Side-chain changes in a minibinder for ketosteroid isomerase

The target is bacterial ketosteroid isomerase.

Target sequence: MSKSLVELAKEYSGAWAAHDPDAIAAMHTDDSVFELHDVGAPATGRAAVRDLIAILLTAVPDLRFELKRAHFGAEHFVTEYVMSGTAEGKPFAIAGADVFTMRDGLVGRKDSYLDWLAYQRQVGVDPVATFKALGR

Starting binder sequence: SYEEFFDEFFPDDEKKKKIGKEIFEILEKNPNAIKEILKKFAGTLTTLELLVVIHEYIQRKRREAQ

Structure prediction before any mutation:
Amino acid sequence: MSKSLVELAKEYSGAWAAHDPDAIAAMHTDDSVFELHDVGAPATGRAAVRDLIAILLTAVPDLRFELKRAHFGAEHFVTEYVMSGTAEGKPFAIAGADVFTMRDGLVGRKDSYLDWLAYQRQVGVDPVATFKALGR
Amino acid sequence: SYEEFFDEFFPDDEKKKKIGKEIFEILEKNPNAIKEILKKFAGTLTTLELLVVIHEYIQRKRREAQ
Repeated sequence: MSKSLVELAKEYSGAWAAHDPDAIAAMHTDDSVFELHDVGAPATGRAAVRDLIAILLTAVPDLRFELKRAHFGAEHFVTEYVMSGTAEGKPFAIAGADVFTMRDGLVGRKDSYLDWLAYQRQVGVDPVATFKALGR
Repeated sequence: SYEEFFDEFFPDDEKKKKIGKEIFEILEKNPNAIKEILKKFAGTLTTLELLVVIHEYIQRKRREAQ
């Protein structure tokens, strides 16, 4: 009936490994927020979360996550990982961390923090240069 | 307005602003054109620029529907 956060984290990771935006979004609350920090505005609402995930998986069809560590609290968990894929015709593998704020067994908020400096070095572009120029 | 978004996201790059507006027009006609857009503008906009522009359009359309 109810699942542990460890079990939920495994299911969530499996949905991402399957590249299934609908399965991923189904694990988010109706009012969920997904923020990919330093890359555009957050997605608010399950449908918007699903659409952002679908764009990402379409843009990087070989996107993959290798878990390094996970940390579990009562109503949140944190994953530390390496995110890999191909962008601009070049492979990348960058460190990242996600903070999951859980509600009723679903993801109420997901905050992703990635090593965009490593990304820039590996693929030769600055994904956040425009945002930095706007006075961050 | 979406002009303010493009001015902010692509400061002093009129070519990229024009492309961003073109992406919005394509999506208005065919909301399922994401793969087409990624293919058409690969090498002209970066992958993350395309992600941000497409995502911005989708968020605006969702606000309009609410």

Every structure and outcome here comes from computation, not from an experiment.

Suppose the binder carries V52M. Does it become a poorer binder? Yes, it is predicted to be far poorer than the starting design. Val52, in the binder's fourth helix, rests against target Val39. The mutant cannot be placed reliably on the target, so crowding by the longer methionine is only a possible explanation.

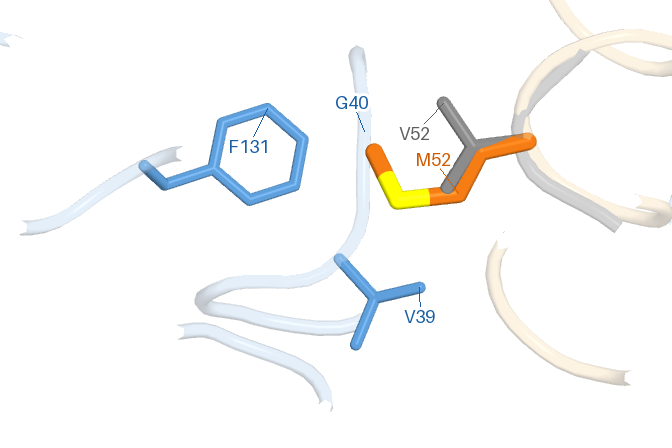
V52M overlaid on the earlier pose near target Val39, Gly40 and Phe131, with the old side chain gray, the new one orange and target residues blue. Here and below, any dashes link polar atoms that lie close in one sampled model; the text follows the consensus of the predictions, so the two can differ.

Is T46R a help, a hindrance or neither? It is a large hindrance to predicted binding. The binder's loop residue Thr46 touches target Val125, while the mutant has no trustworthy bound structure. A long, charged arginine may fit badly beside that nonpolar side chain.

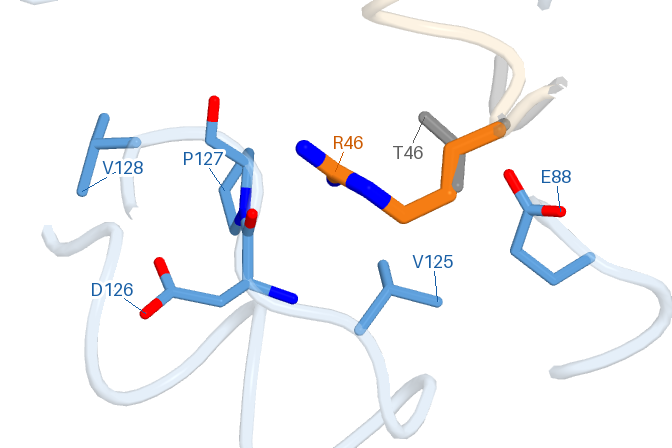
T46R overlaid on the earlier pose near target Glu88, Val125 and Pro127.

What does L38F do to binding strength? Predicted strength rises greatly, making this mutant the best design so far. Leu38, in the binder's third helix, lies against target Thr58 and Ala59. Phenylalanine keeps those contacts and also reaches target Ile55, while binder Thr47 gains contact with Ala59. The broader ring probably covers this largely nonpolar helix surface more fully.

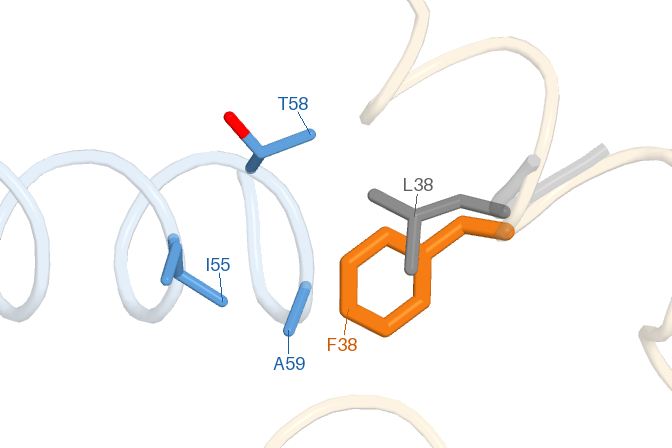
L38F beside target Ile55, Thr58 and Ala59.

Does F9G leave binding better or worse than in the best design so far? Neither; predicted binding is about equal, and Phe9 stays. This first-helix binder residue only grazes target Ala133 and Leu134, and glycine likewise makes little contact. Binder Phe5 and Phe10 now meet target Phe131, which may offset the missing ring.

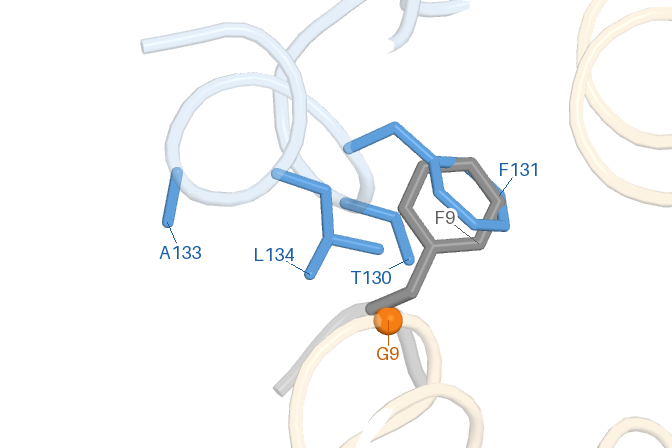
F9G beside target Thr130, Phe131, Ala133 and Leu134.

Would you expect I54M to destabilise the complex? Yes, the complex is predicted to be less stable. Both side chains, on the binder's fourth helix, sit against target Ile55, so the contacts do not explain the loss. Ile54 stays.

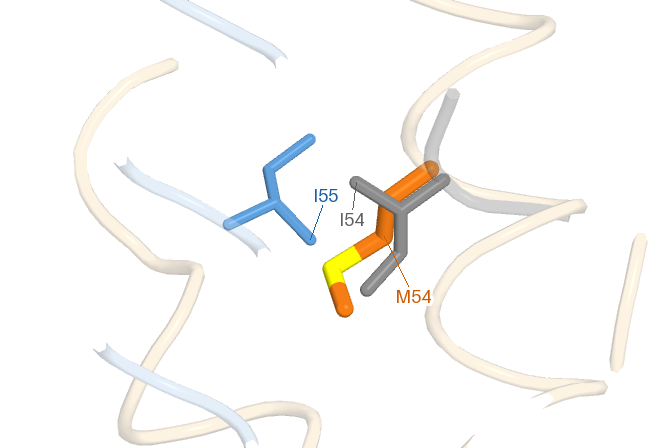
I54M beside target Ile55.

Does V52H improve or worsen binding? It worsens predicted binding greatly. Binder Val52 nestles against target Val39 and Gly40. Histidine touches Val39 and Leu134 and hydrogen-bonds to the Val39 backbone, but binder His55 loses its bond to the target's Ala41 backbone and its contact with Ala43. As with methionine, the larger side chain may be too bulky beside this target loop.

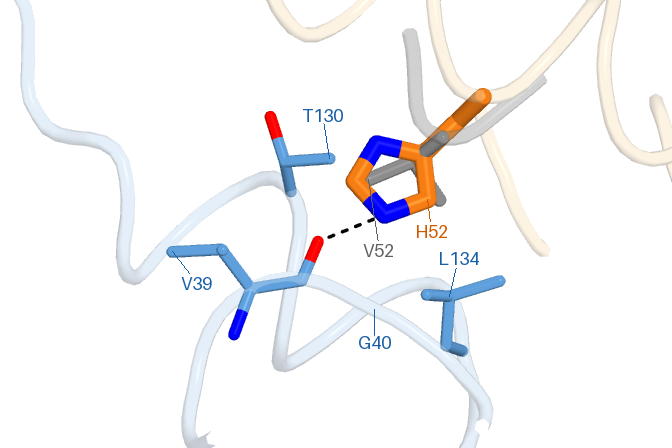
V52H beside target Val39, Gly40 and Leu134.

Suppose H55Q is present. Is the binder poorer for it? No, it is predicted to be better, and the change is carried forward with L38F. On the binder's fourth helix, glutamine keeps histidine's hydrogen bond to the target's Ala41 backbone but gives up contact with Ala43 and Leu52. Binder Gln59 also loses its bond to the target's Pro42 backbone, and binder Arg62 its contact with target Ala48. These losses do not explain the gain, though a flexible amide might bond to Ala41 with better geometry.

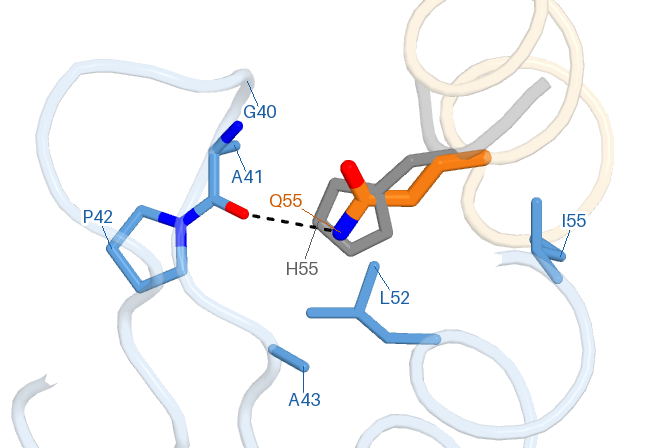
H55Q beside target Ala41, Pro42, Ala43 and Leu52.

What is the verdict on E49L: help, hindrance or neither? The prediction is a severe hindrance. Glu49, in the binder's fourth helix, only brushes target Ala129 and Thr130, and the mutant's position on the target is uncertain. The contacts leave the result unexplained, although a charged residue may suit a site that is likely exposed to water.

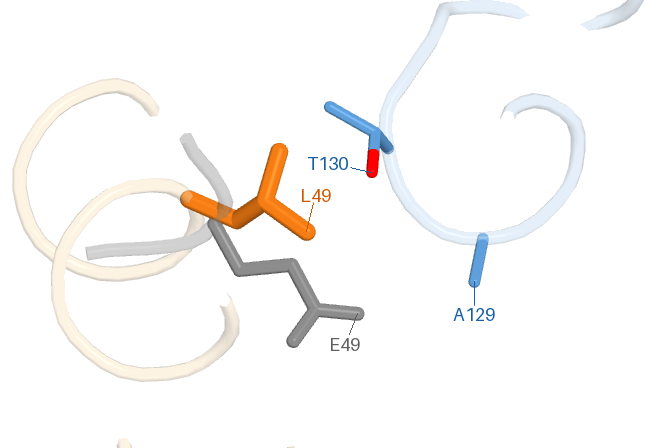
E49L overlaid on the earlier pose near target Ala129 and Thr130.

How does R62F affect binding strength? Computed strength decreases. In the best design so far, Arg62, late in the fourth helix, touches target Ala47 and forms a salt bridge with Asp51. Phenylalanine keeps the Ala47 contact but cannot pair with the acid. That probably outweighs the return of binder Gln59's hydrogen bond to target Pro42.

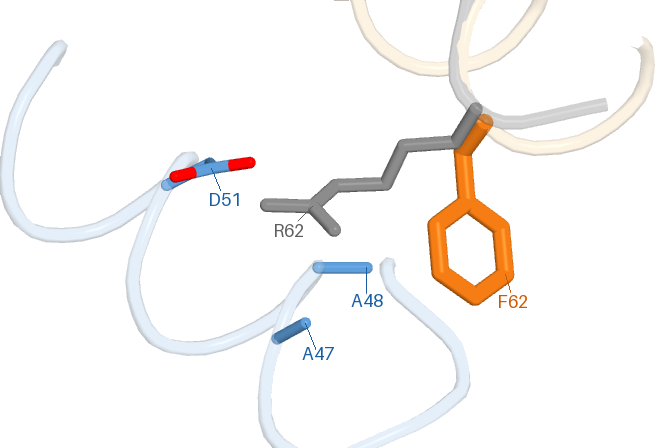
R62F beside target Ala47, Ala48 and Asp51.

Is binding better or worse with K35T? It is predicted to be worse. Lys35, in the binder's third helix, leans on target Thr58, which the shorter threonine hardly reaches. New contacts of binder Phe9 with target Leu134 and binder Leu48 with target Phe131 apparently do not compensate.

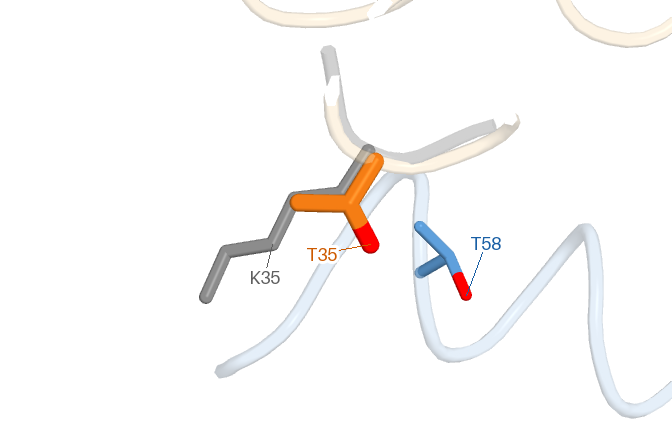
K35T beside target Thr58.

Should we expect L48P to destabilise the complex? Yes, the modelled complex is far less stable. Leu48, early in the binder's fourth helix, presses against target Trp116 and Tyr119. Proline instead meets Val125, Pro127, Thr130 and Phe131, while binder Phe9 gains target Leu134. Leaving the Trp116 and Tyr119 rings is the likely cost, and proline may also distort the helix.

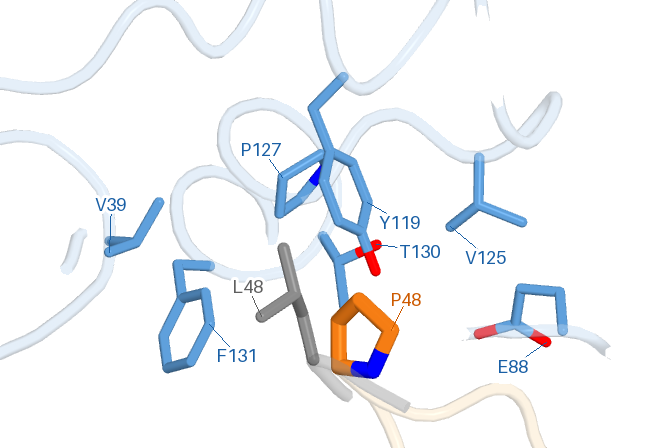
L48P beside target Tyr119, Val125, Pro127, Thr130 and Phe131.

Can you tell whether L48F improves or worsens binding? Neither; it is predicted to be neutral, so binder Leu48 stays. Phenylalanine preserves the contacts with target Trp116 and Tyr119 and adds Val39 and Pro127. A hydrophobic side chain that reaches the aromatic pair seems sufficient, with no reward for extra bulk.

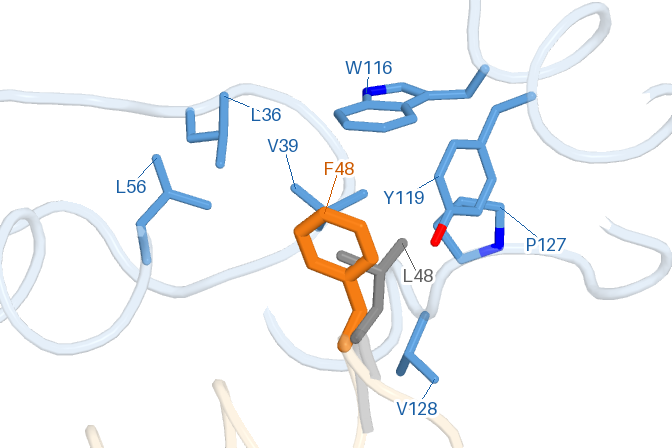
L48F beside target Val39, Trp116, Tyr119 and Pro127.

If the binder carries T46M, does it bind more poorly? Yes, it is predicted to bind far more poorly. Binder Thr46 sits against target Val125, but no dependable arrangement emerges for the mutant. Since nonpolar methionine fares badly just as arginine does, this loop may need threonine's compact shape or its hydroxyl, which could cap the helix that follows.

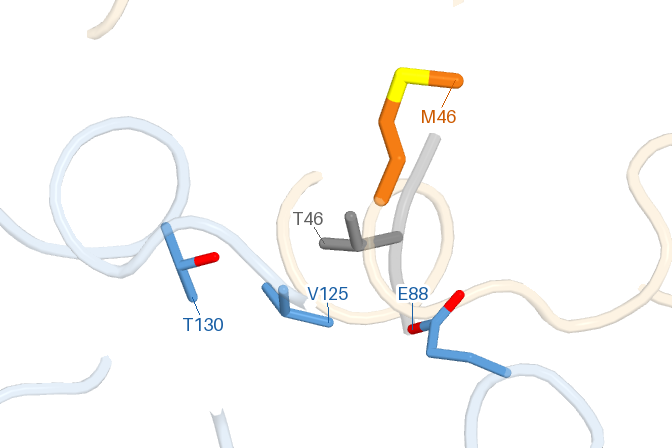
T46M overlaid on the earlier pose near target Glu88, Val125 and Thr130.

Does T47H help, hinder or do neither? It hinders predicted binding greatly. Thr47, at the start of the binder's fourth helix, touches target Ala59 and hydrogen-bonds to Glu88 through both backbone and side chain. Histidine keeps the backbone bond and bonds to the Ala59 backbone, but its ring merely rests on Glu88. Elsewhere, binder Ile58 loses target Ile55, while binder Gln59 and Arg62 gain bonds to the target backbone. Losing the hydroxyl's bond to the Glu88 acid is a plausible cause.

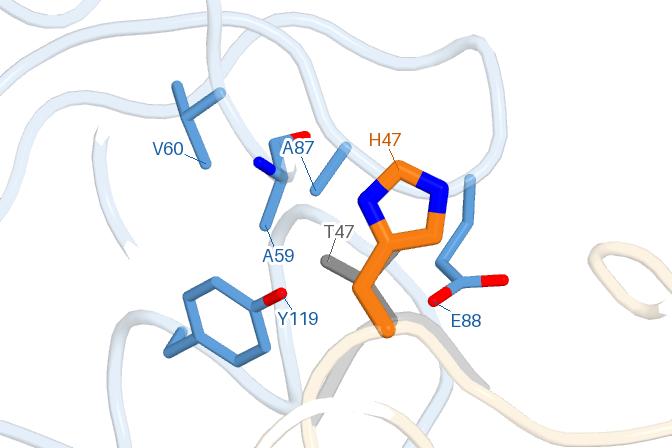
T47H beside target Ala59, Ala87 and Glu88.

What is the impact of Q55S on binding strength? Predicted strength falls sharply. Binder Gln55 hydrogen-bonds to the target's Ala41 backbone, whereas serine only skims target Leu52 and Ile55. It appears too short to make the bond that both glutamine and histidine provide.

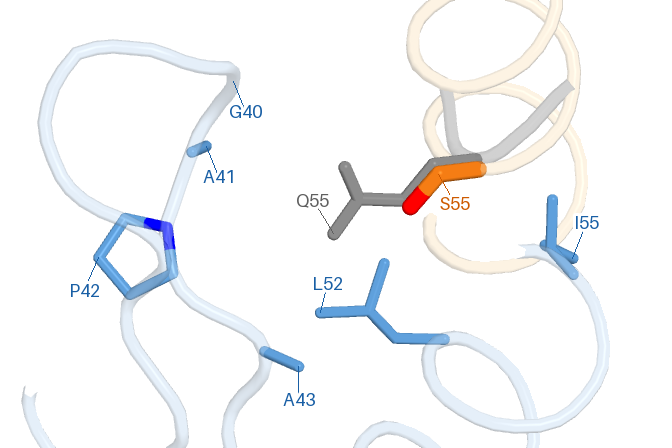
Q55S beside target Ala41, Leu52 and Ile55.

Does the I58F mutant bind better or worse than the best design so far? It is predicted to bind better, and the change is kept. Ile58, in the binder's fourth helix, lies against target Asp51 and Ile55, which phenylalanine touches only lightly. However, binder Gln59 regains its bond to the target's Pro42 backbone, and binder Arg62 regains target Ala48. The benefit may therefore be indirect, arising from how the helix sits.

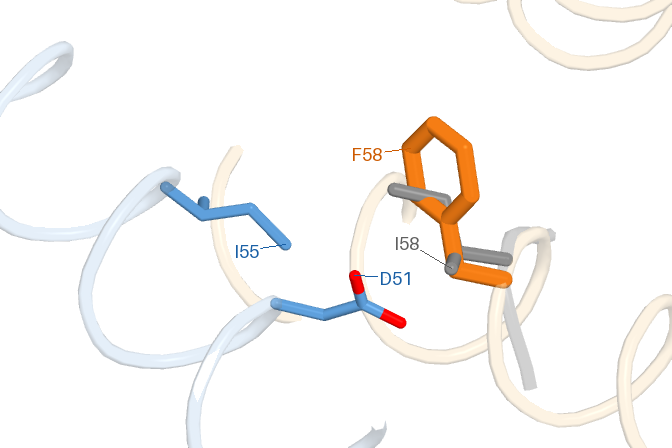
I58F beside target Asp51 and Ile55.

The best design overall combines L38F, H55Q and I58F. It is predicted to bind far better than the starting design, and its interface is modelled with confidence.

Final binder sequence: SYEEFFDEFFPDDEKKKKIGKEIFEILEKNPNAIKEIFKKFAGTLTTLELLVVIQEYFQRKRREAQ

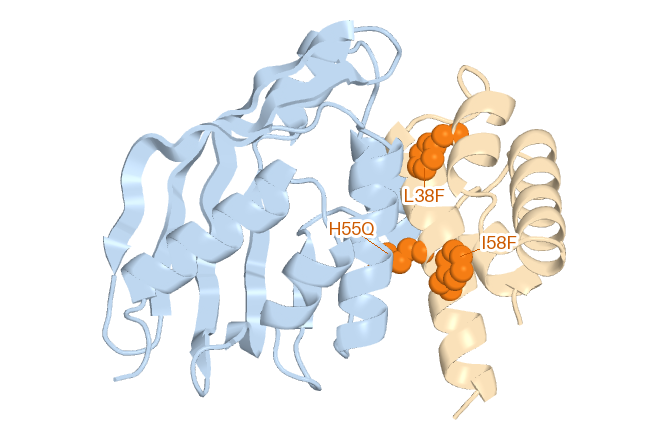
The final complex, with the target pale blue, the binder pale orange and the side chains changed by L38F, H55Q and I58F as orange spheres.

What does this target want from a binder? The predictions favor an interface carried by the binder's fourth helix, with support from the third. The target's Ile55, Leu56, Thr58 and Ala59 take nonpolar cover from an aromatic ring at binder position 38, aliphatic Leu51 and Ile54, and the long stem of Lys35. Target Trp116 and Tyr119 suit leucine or phenylalanine at binder position 48, and phenylalanine is favored over isoleucine at 58. The preferred polar partners are binder Thr47 for target Glu88, binder Gln55 for the target's Ala41 backbone, and positively charged binder Arg62 for target Asp51.

The predictions also favor keeping the binder's compact Thr46 and Val52. They argue against long or bulky replacements there, and against histidine at 47, proline at 48, leucine at 49, methionine at 54, short side chains at 35 or 55, and trading the salt bridge at 62 for a nonpolar ring.